Designing a minibinder against a cyclophilin-like domain

How does a helical protein get a grip on a surface where tyrosine rings and greasy side chains lie among charged and polar groups? It must cover the nonpolar parts while finding partners for the polar groups it buries. That is the problem posed by this site on the cyclophilin-like domain-containing protein of Ructibacterium gallinarum.

The target sequence: MKETNDSDNIVKITVNGHTFTAVLYDNDTAKAFKAMLPMTITMNELNRNEKYYYFDSSFPTDSTRPGTMKEGDLMLYGSSCLVLFYETFQSSYNYTKIGYIDDTAGLKNALGSGNVTVTYE

The starting binder, 67 residues long: SSFIENLRKIARLSREVGYPKNKVAEIADQVAESESEEEVAEKLENIAEILVQIKELEEEIEEIKAQ

Predicted structure:
Amino acid sequence: MKETNDSDNIVKITVNGHTFTAVLYDNDTAKAFKAMLPMTITMNELNRNEKYYYFDSSFPTDSTRPGTMKEGDLMLYGSSCLVLFYETFQSSYNYTKIGYIDDTAGLKNALGSGNVTVTYE
Amino acid sequence: SSFIENLRKIARLSREVGYPKNKVAEIADQVAESESEEEVAEKLENIAEILVQIKELEEEIEEIKAQ
């Protein structure tokens, strides 16, 4: 029996045995990101508040300046750089929105302080 | 590996340096605005770590260029 997944705007994020649910925005970038799943990637630590990963290809972009980055935000920097934020802080840079994790409890601890393997599905 | 494949790797790595460098600049601006010694020390440590990451990427580019 095949279980139907009707969550076109939902992504499961698994890291270090913990699972989180991200909600995708309704935009071309999020659709292109979803189309690459499932994927398991090693994300690079940066600045003790985010993990990033460069894809080999480019995504559609619609960059805006959020001002405040929030724990759980999933964003695109430039046209190829996936960023997952695990702290809330002010930033002056532009990102294209992909999605966000609704319940971020335990996210920082699951991601840890270094490079980390993350599964998106 | 082909000559074209090596050029693609160099282009990719050169692009990948961009985000860490951007972050260093952002933190440097924040250091200028910081009022506490502890806050400054933490930000400088973060910059130092990111500079190591940048150096590793740049070294990888040079290794490919030497092939």
């Amino acid at each position: 029996m095949k279980e139907t997944n009707d969550s076109d705007n939902i992504v499961k994020i698994t890291v270090n045995g913990h699972t989180f649910t991200a909600v995708l925005y309704d935009n071309d970038t999020a659709k292109a990101f979803k189309a690459m799943l499932p994927m398991t990637i090693t994300m690079n630590e940066l600045n003790r508040n985010e993990k990033y990963y460069y894809f080999d290809s480019s995504f559609p972009t619609d960059s805006t300046r959020p001002g405040t980055m929030k724990e759980g935000d999933l964003m695109l920097y430039g046209s190829s750089c996936l960023v997952l934020f695990y702290e809330t802080f002010q930033s002056s840079y532009n990102y294209t929105k992909i999605g966000y994790i609704d319940d971020t409890a335990g996210l920082k601890n699951a991601l840890g302080s270094g490079n980390v393997t993350v599964t998106y599905e | 590996s082909s000559f074209i494949e090596n050029l693609r790797k160099i282009a990719r790595l050169s692009r990948e340096v961009g985000y860490p460098k951007n972050k260093v600049a952002e933190i440097a601006d924040q250091v200028a605005e910081s009022e506490s010694e502890e806050e400054v020390a933490e930000k400088l440590e973060n910059i130092a770590e990111i500079l190591v990451q940048i150096k590793e990427l740049e070294e990888e580019i040079e290794e490919i260029k030497a092939q």

Every structure and change in binding described here is a computed prediction, and none has been measured. Each trial edits the binder's parent sequence, meaning the best design so far, and is compared with it.

1. In the binder, E16 on the first helix rests against target Y54, while N46 on the second hydrogen-bonds to target N47 and R48. Should E16F+N46W be avoided? Not necessarily: predicted binding is about the same, and the parent sequence stays. F16 spreads over target N44, Y52, Y53 and Y54, but W46 gives up the hydrogen bonds and only grazes N47. A gain may be cancelling a loss.

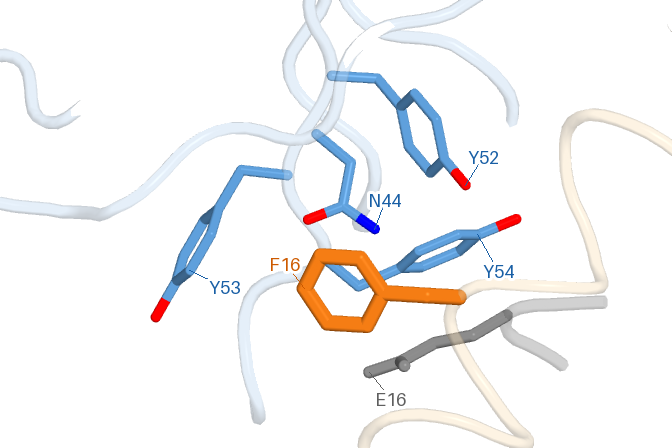
E16F near target N44, Y52, Y53 and Y54, with the old side chain gray, the new one orange and target residues blue. Throughout, dashed lines are the polar contacts of just the one model drawn; only those that persist from model to model count as bonds in the text.

2. Binder K23, on the first helix, lies against target L46 and N47 and forms a salt bridge with E50. Would you expect K23R to loosen the binder's hold? No, it is predicted to tighten it, and the edit is carried forward. Arginine keeps those contacts, reaches target F89 and hydrogen-bonds to S91 and Y95. Its broad guanidinium group can probably serve more partners at once than lysine's single amine.

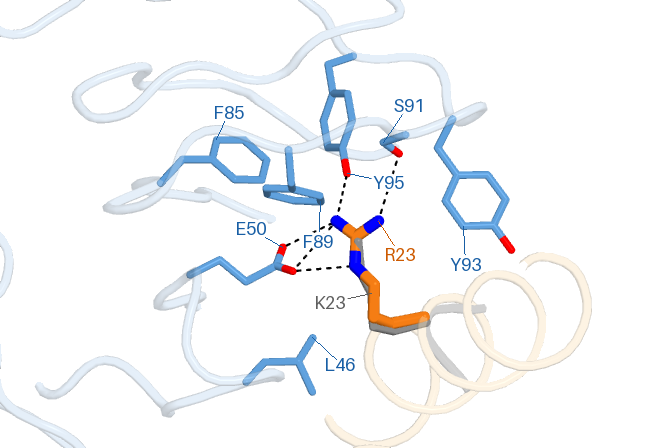
K23R among target L46, E50, F85, F89, S91, Y93 and Y95.

3. Binder E16 now only brushes target N44, Y52 and Y54, and S36 sits in a loop with no lasting target contact. Is it correct to say that E16M+S36D outperforms the parent sequence? No, predicted binding is on par, and neither edit is kept. The backbone of M16 hydrogen-bonds to target Y52 and D36 stays off the interface, with no evident net benefit.

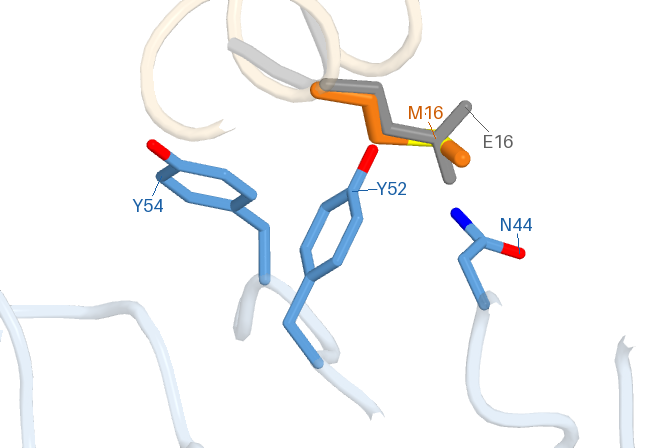
E16M beside target N44, Y52 and Y54.

4. Binder R23 links target E50, S91 and Y95, and nearby E26 hydrogen-bonds to target S91 and S92. Does R23P+E26D make the binder stickier? No, it is predicted to be far less sticky, and no reliable bound arrangement emerges. Proline removes arginine's polar reach and may disrupt the helix, while aspartate shortens the acidic side chain. Either could contribute.

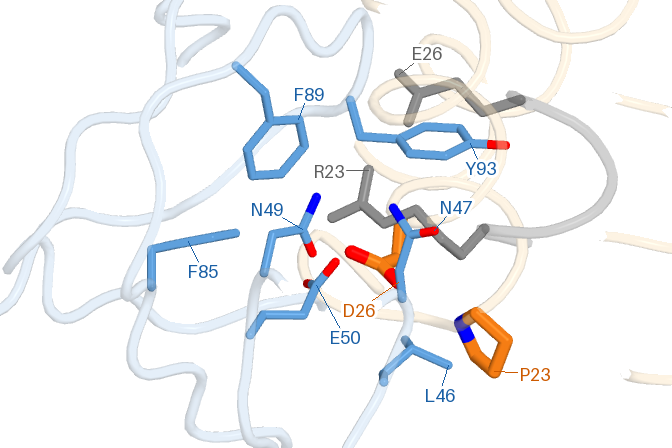
R23P+E26D laid onto the parent's pose, with target L46, N47, E50, F89 and Y93 among the residues drawn.

5. Binder G18, in the first helix, makes only glancing contact with target Y54. What's the verdict on G18S? Unfavourable, with weaker predicted binding. Serine touches Y54 just as lightly, so the contacts don't explain the loss. Perhaps this spot needs glycine's small size or backbone freedom.

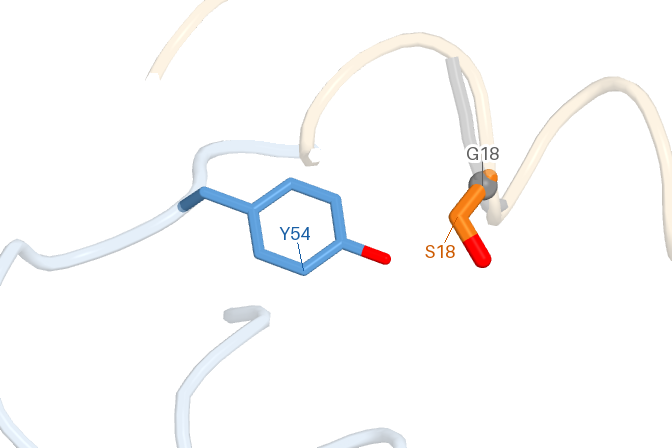
G18S next to target Y54.

6. Binder I27, on the first helix, skims target N47, and I50, on the second, packs against target L46 and N47. Should I27D+I50H be avoided? Yes, predicted binding drops sharply, and the binder cannot be placed on the target with confidence. Replacing both isoleucines with polar residues may spoil the cover over target L46, the binder's own packing, or both.

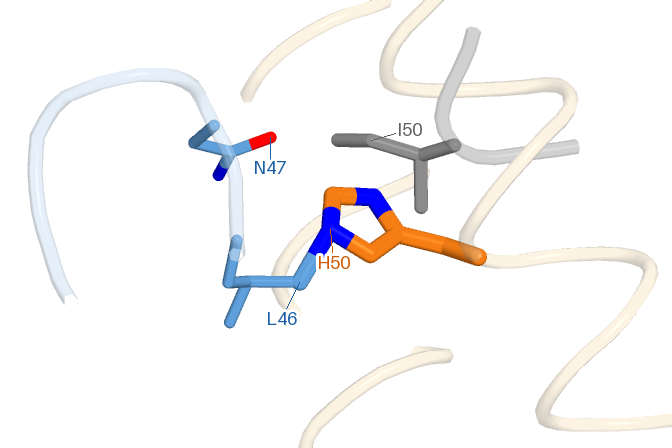
I50H beside target L46 and N47.

7. On the binder's first helix, R12 barely reaches target D56, while N22 hydrogen-bonds to target Y77 and meets Y93 through both packing and its backbone. Would you expect R12K+N22D to loosen the hold? No, the modelled hold tightens, and both edits join the parent sequence. K12 forms a salt bridge with target D56, and D22 keeps the old contacts while also packing against Y77. The new charge pair could help, as could a carboxylate accepting a tyrosine's hydrogen bond, but we cannot divide the credit.

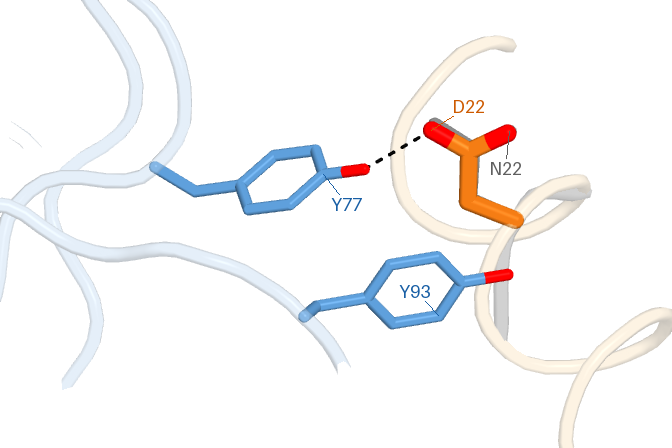
N22D with target Y77 and Y93.

8. Binder S14, on the first helix, has no regular target contact, and E16 leans on target Y54. Is it correct to say that S14E+E16M outperforms the parent sequence? Yes, it is predicted to bind better, and both edits are kept. E14 stays clear of the target, M16 adds a backbone hydrogen bond to target Y52, and binder R15 gains a salt bridge with target D56. This stretch of helix may simply sit better. Since E16M brought no gain with a different partner and parent in trial 3, methionine alone cannot claim the improvement.

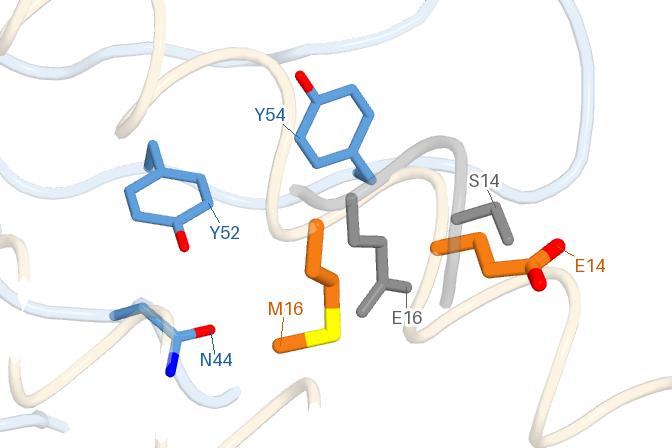
E16M from the S14E+E16M variant, with target N44, Y52 and Y54.

9. Binder I64 lies near the end of the second helix, away from the target. Does I64T make the binder stickier? No, less sticky, according to the prediction. Threonine makes no target contact either, so the interface offers no explanation. Its polarity and weaker preference for helices might unsettle the binder itself.

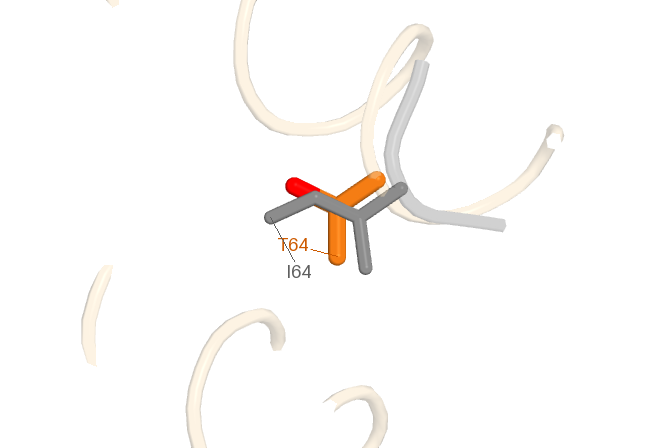
I64T, with no target residue close enough to be drawn.

10. Binder P20, in the first helix, nestles against target L46 and Y52, while I27 skims target N47. What's the verdict on P20M+I27V? Strongly unfavourable, with much weaker predicted binding. Both new side chains keep the old neighbours, but binder M16 and Y19 lose their backbone hydrogen bonds to target Y52 and Y54, and R15 loses its salt bridge with target D56. The helix appears to shift, and the few contacts gained do not compensate.

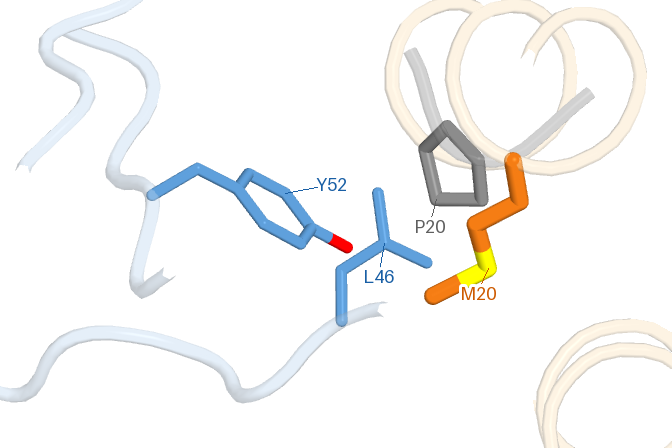
P20M against target L46 and Y52.

11. Binder I27 has only that light touch on target N47, and E42, on the second helix, has no steady partner on the target. Should I27V+E42D be avoided? Not necessarily: it is neutral in the prediction, and the parent sequence stands. V27 still skims N47, and D42 remains out of contact. Valine seems tolerable here, which turns suspicion for the previous loss toward P20M.

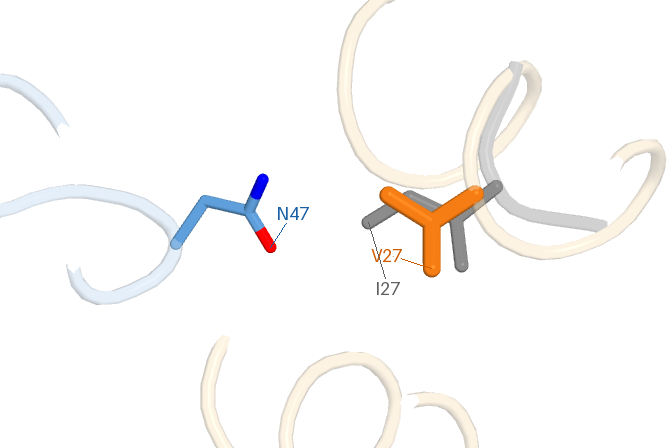
I27V near target N47.

12. Binder E5, early in the first helix, is off the interface, whereas P20 contacts target L46 and Y52. Would you expect E5R+P20M to loosen the hold? Yes, it is predicted to loosen greatly. R5 finds no partner, M20 hardly meets L46 and Y52, and the same backbone hydrogen bonds and salt bridge vanish as in trial 10. P20M is the common edit, suggesting that proline's rigid ring sets up the neighbouring backbone to meet the target strand.

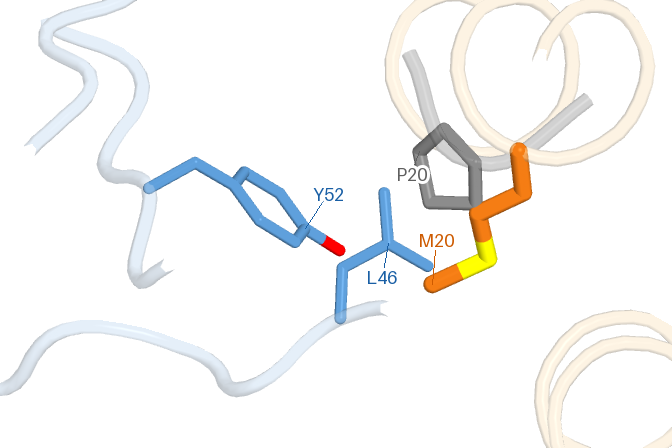
P20M from the E5R+P20M variant, with target L46 and Y52.

13. Binder D22 hydrogen-bonds to target Y77 and Y93, and E26 to the target loop at S91 and S92. Is it correct to say that D22V+E26N outperforms the parent sequence? No, its predicted binding falls far short. V22 touches both tyrosines without hydrogen bonds, N26 keeps a bond to S92 but loses S91, and binder R23 lets go of S91 too. Packing alone apparently cannot replace this polar network, though the two edits are not separated.

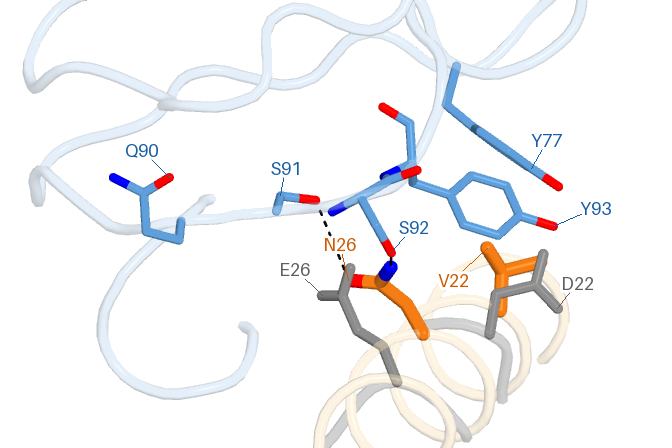
D22V+E26N with target Y77, Q90, S91, S92 and Y93.

14. Binder Y19, on the first helix, fills a pocket lined by target L46, Y52, Y54, Y77, C81 and V83, and hydrogen-bonds to E50 and Y95. Binder D22 bonds to target Y77. Does Y19L+D22E make the binder stickier? No, far less sticky in the model. L19 loses target E50, C81, V83 and Y95, while the longer E22 trades its hydrogen bond to Y77 for one to Y93. Leucine probably underfills the pocket and has no hydroxyl to offer, though D22E may share the blame.

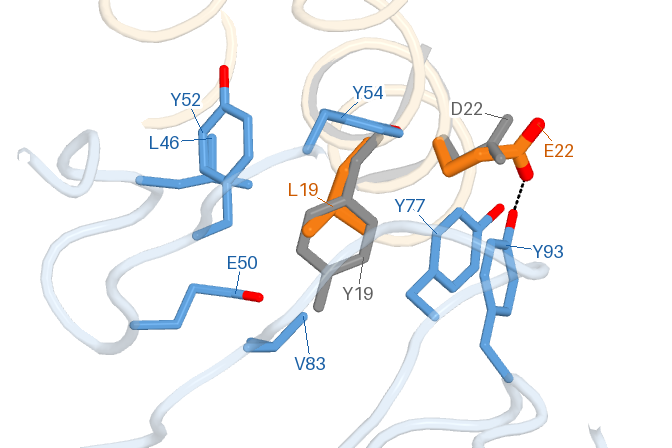
Y19L+D22E among target L46, E50, Y52, Y54, Y77, V83 and Y93.

15. Binder E35 sits in the loop between the helices, with no persistent target contact. What's the verdict on E35D? Neutral: predicted binding is essentially unchanged, and the edit is not kept. Aspartate also stays off the target, and shortening a loop side chain while preserving its charge probably disturbs little.

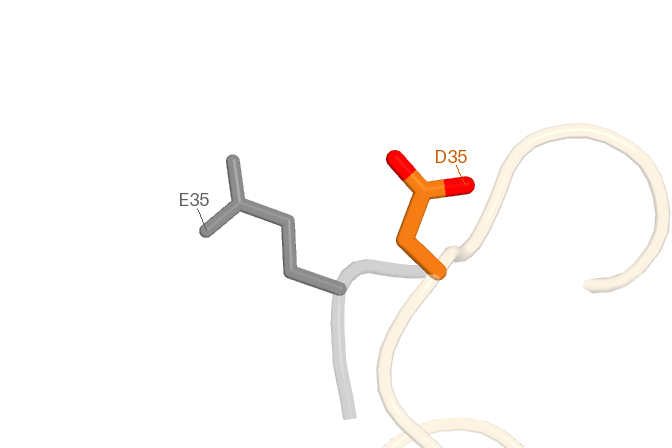
E35D, with no target residue near enough to show.

16. Binder R15, on the first helix, contacts target Y54 and pairs with D56, while Y19 occupies the pocket. Should R15V+Y19V be avoided? Yes, predicted binding drops steeply. V15 cannot form the salt bridge, V19 touches only target Y52, Y54 and Y77, and both lose their backbone hydrogen bonds to Y54. Binder M16 and P20 lose contacts as well, suggesting that the whole segment comes unseated.

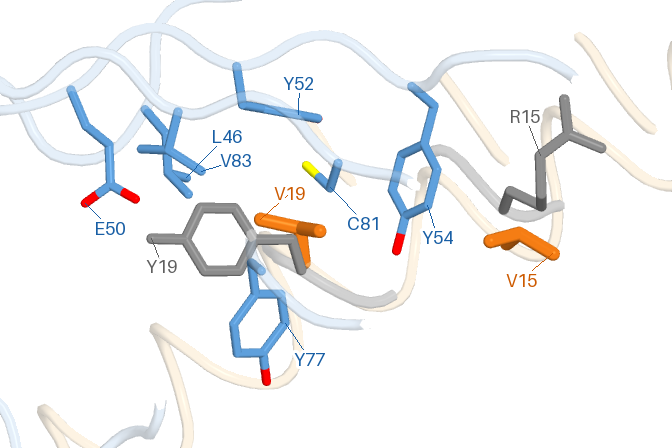
R15V+Y19V with target L46, E50, Y52, Y54, Y77, C81 and V83.

17. Binder E26 bonds to target S91 and S92, and binder E45, on the second helix, forms a salt bridge with target R48. Would you expect E26P+E45M to loosen the hold? Yes, the computed hold is far weaker. P26 retains only packing against target Y93, M45 leaves the interface, and binder R23 loses target N47 and S91. Removing either carboxylate could be costly, and proline may also distort the helix.

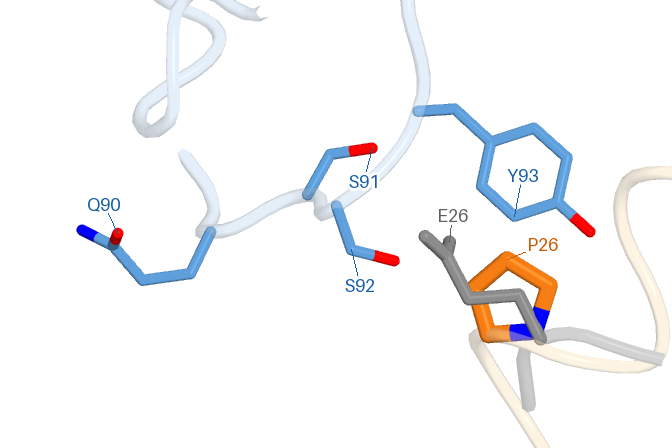
E26P beside target Q90, S91, S92 and Y93.

The best design overall comes from trial 8. It carries R12K+S14E+E16M+N22D+K23R and is predicted to bind far better than the starting binder, with a confidently modelled interface.

Its sequence: SSFIENLRKIAKLERMVGYPKDRVAEIADQVAESESEEEVAEKLENIAEILVQIKELEEEIEEIKAQ

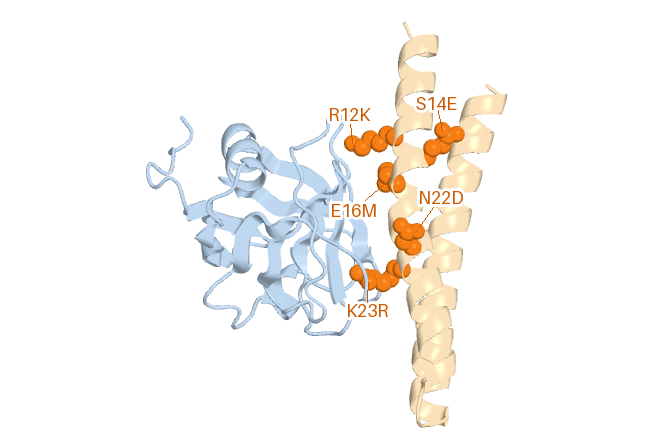
The final complex, with the target pale blue, the binder pale orange and side chains that differ from the start as orange spheres.

So what does this target want from a binder? The predictions favor a first helix centred on Y19, whose ring fills the pocket and whose hydroxyl meets target E50 and Y95. Around it they favor glycine at 18, proline at 20, and the backbones of R15, M16 and Y19 bonded to target Y52 and Y54. Binder R15 supplies the positive charge for target D56, where K12 no longer makes a steady contact.

Further along, they favor a short hydrogen-bonding residue at binder position 22 for target Y77, arginine at 23 for target E50, S91 and Y95, and glutamate at 26 for the target's serine loop. On the second helix, the favored design covers target L46 with nonpolar I50 and sets acidic E45 and E49 against target R48.

The predictions argue against smaller aliphatic residues at binder position 19, methionine at 20, proline at 23 or 26, and polar residues at 27 and 50, although these all came in paired edits. They also caution against assuming that a residue away from the target is free to change: E35D makes little difference, but I64T weakens predicted binding.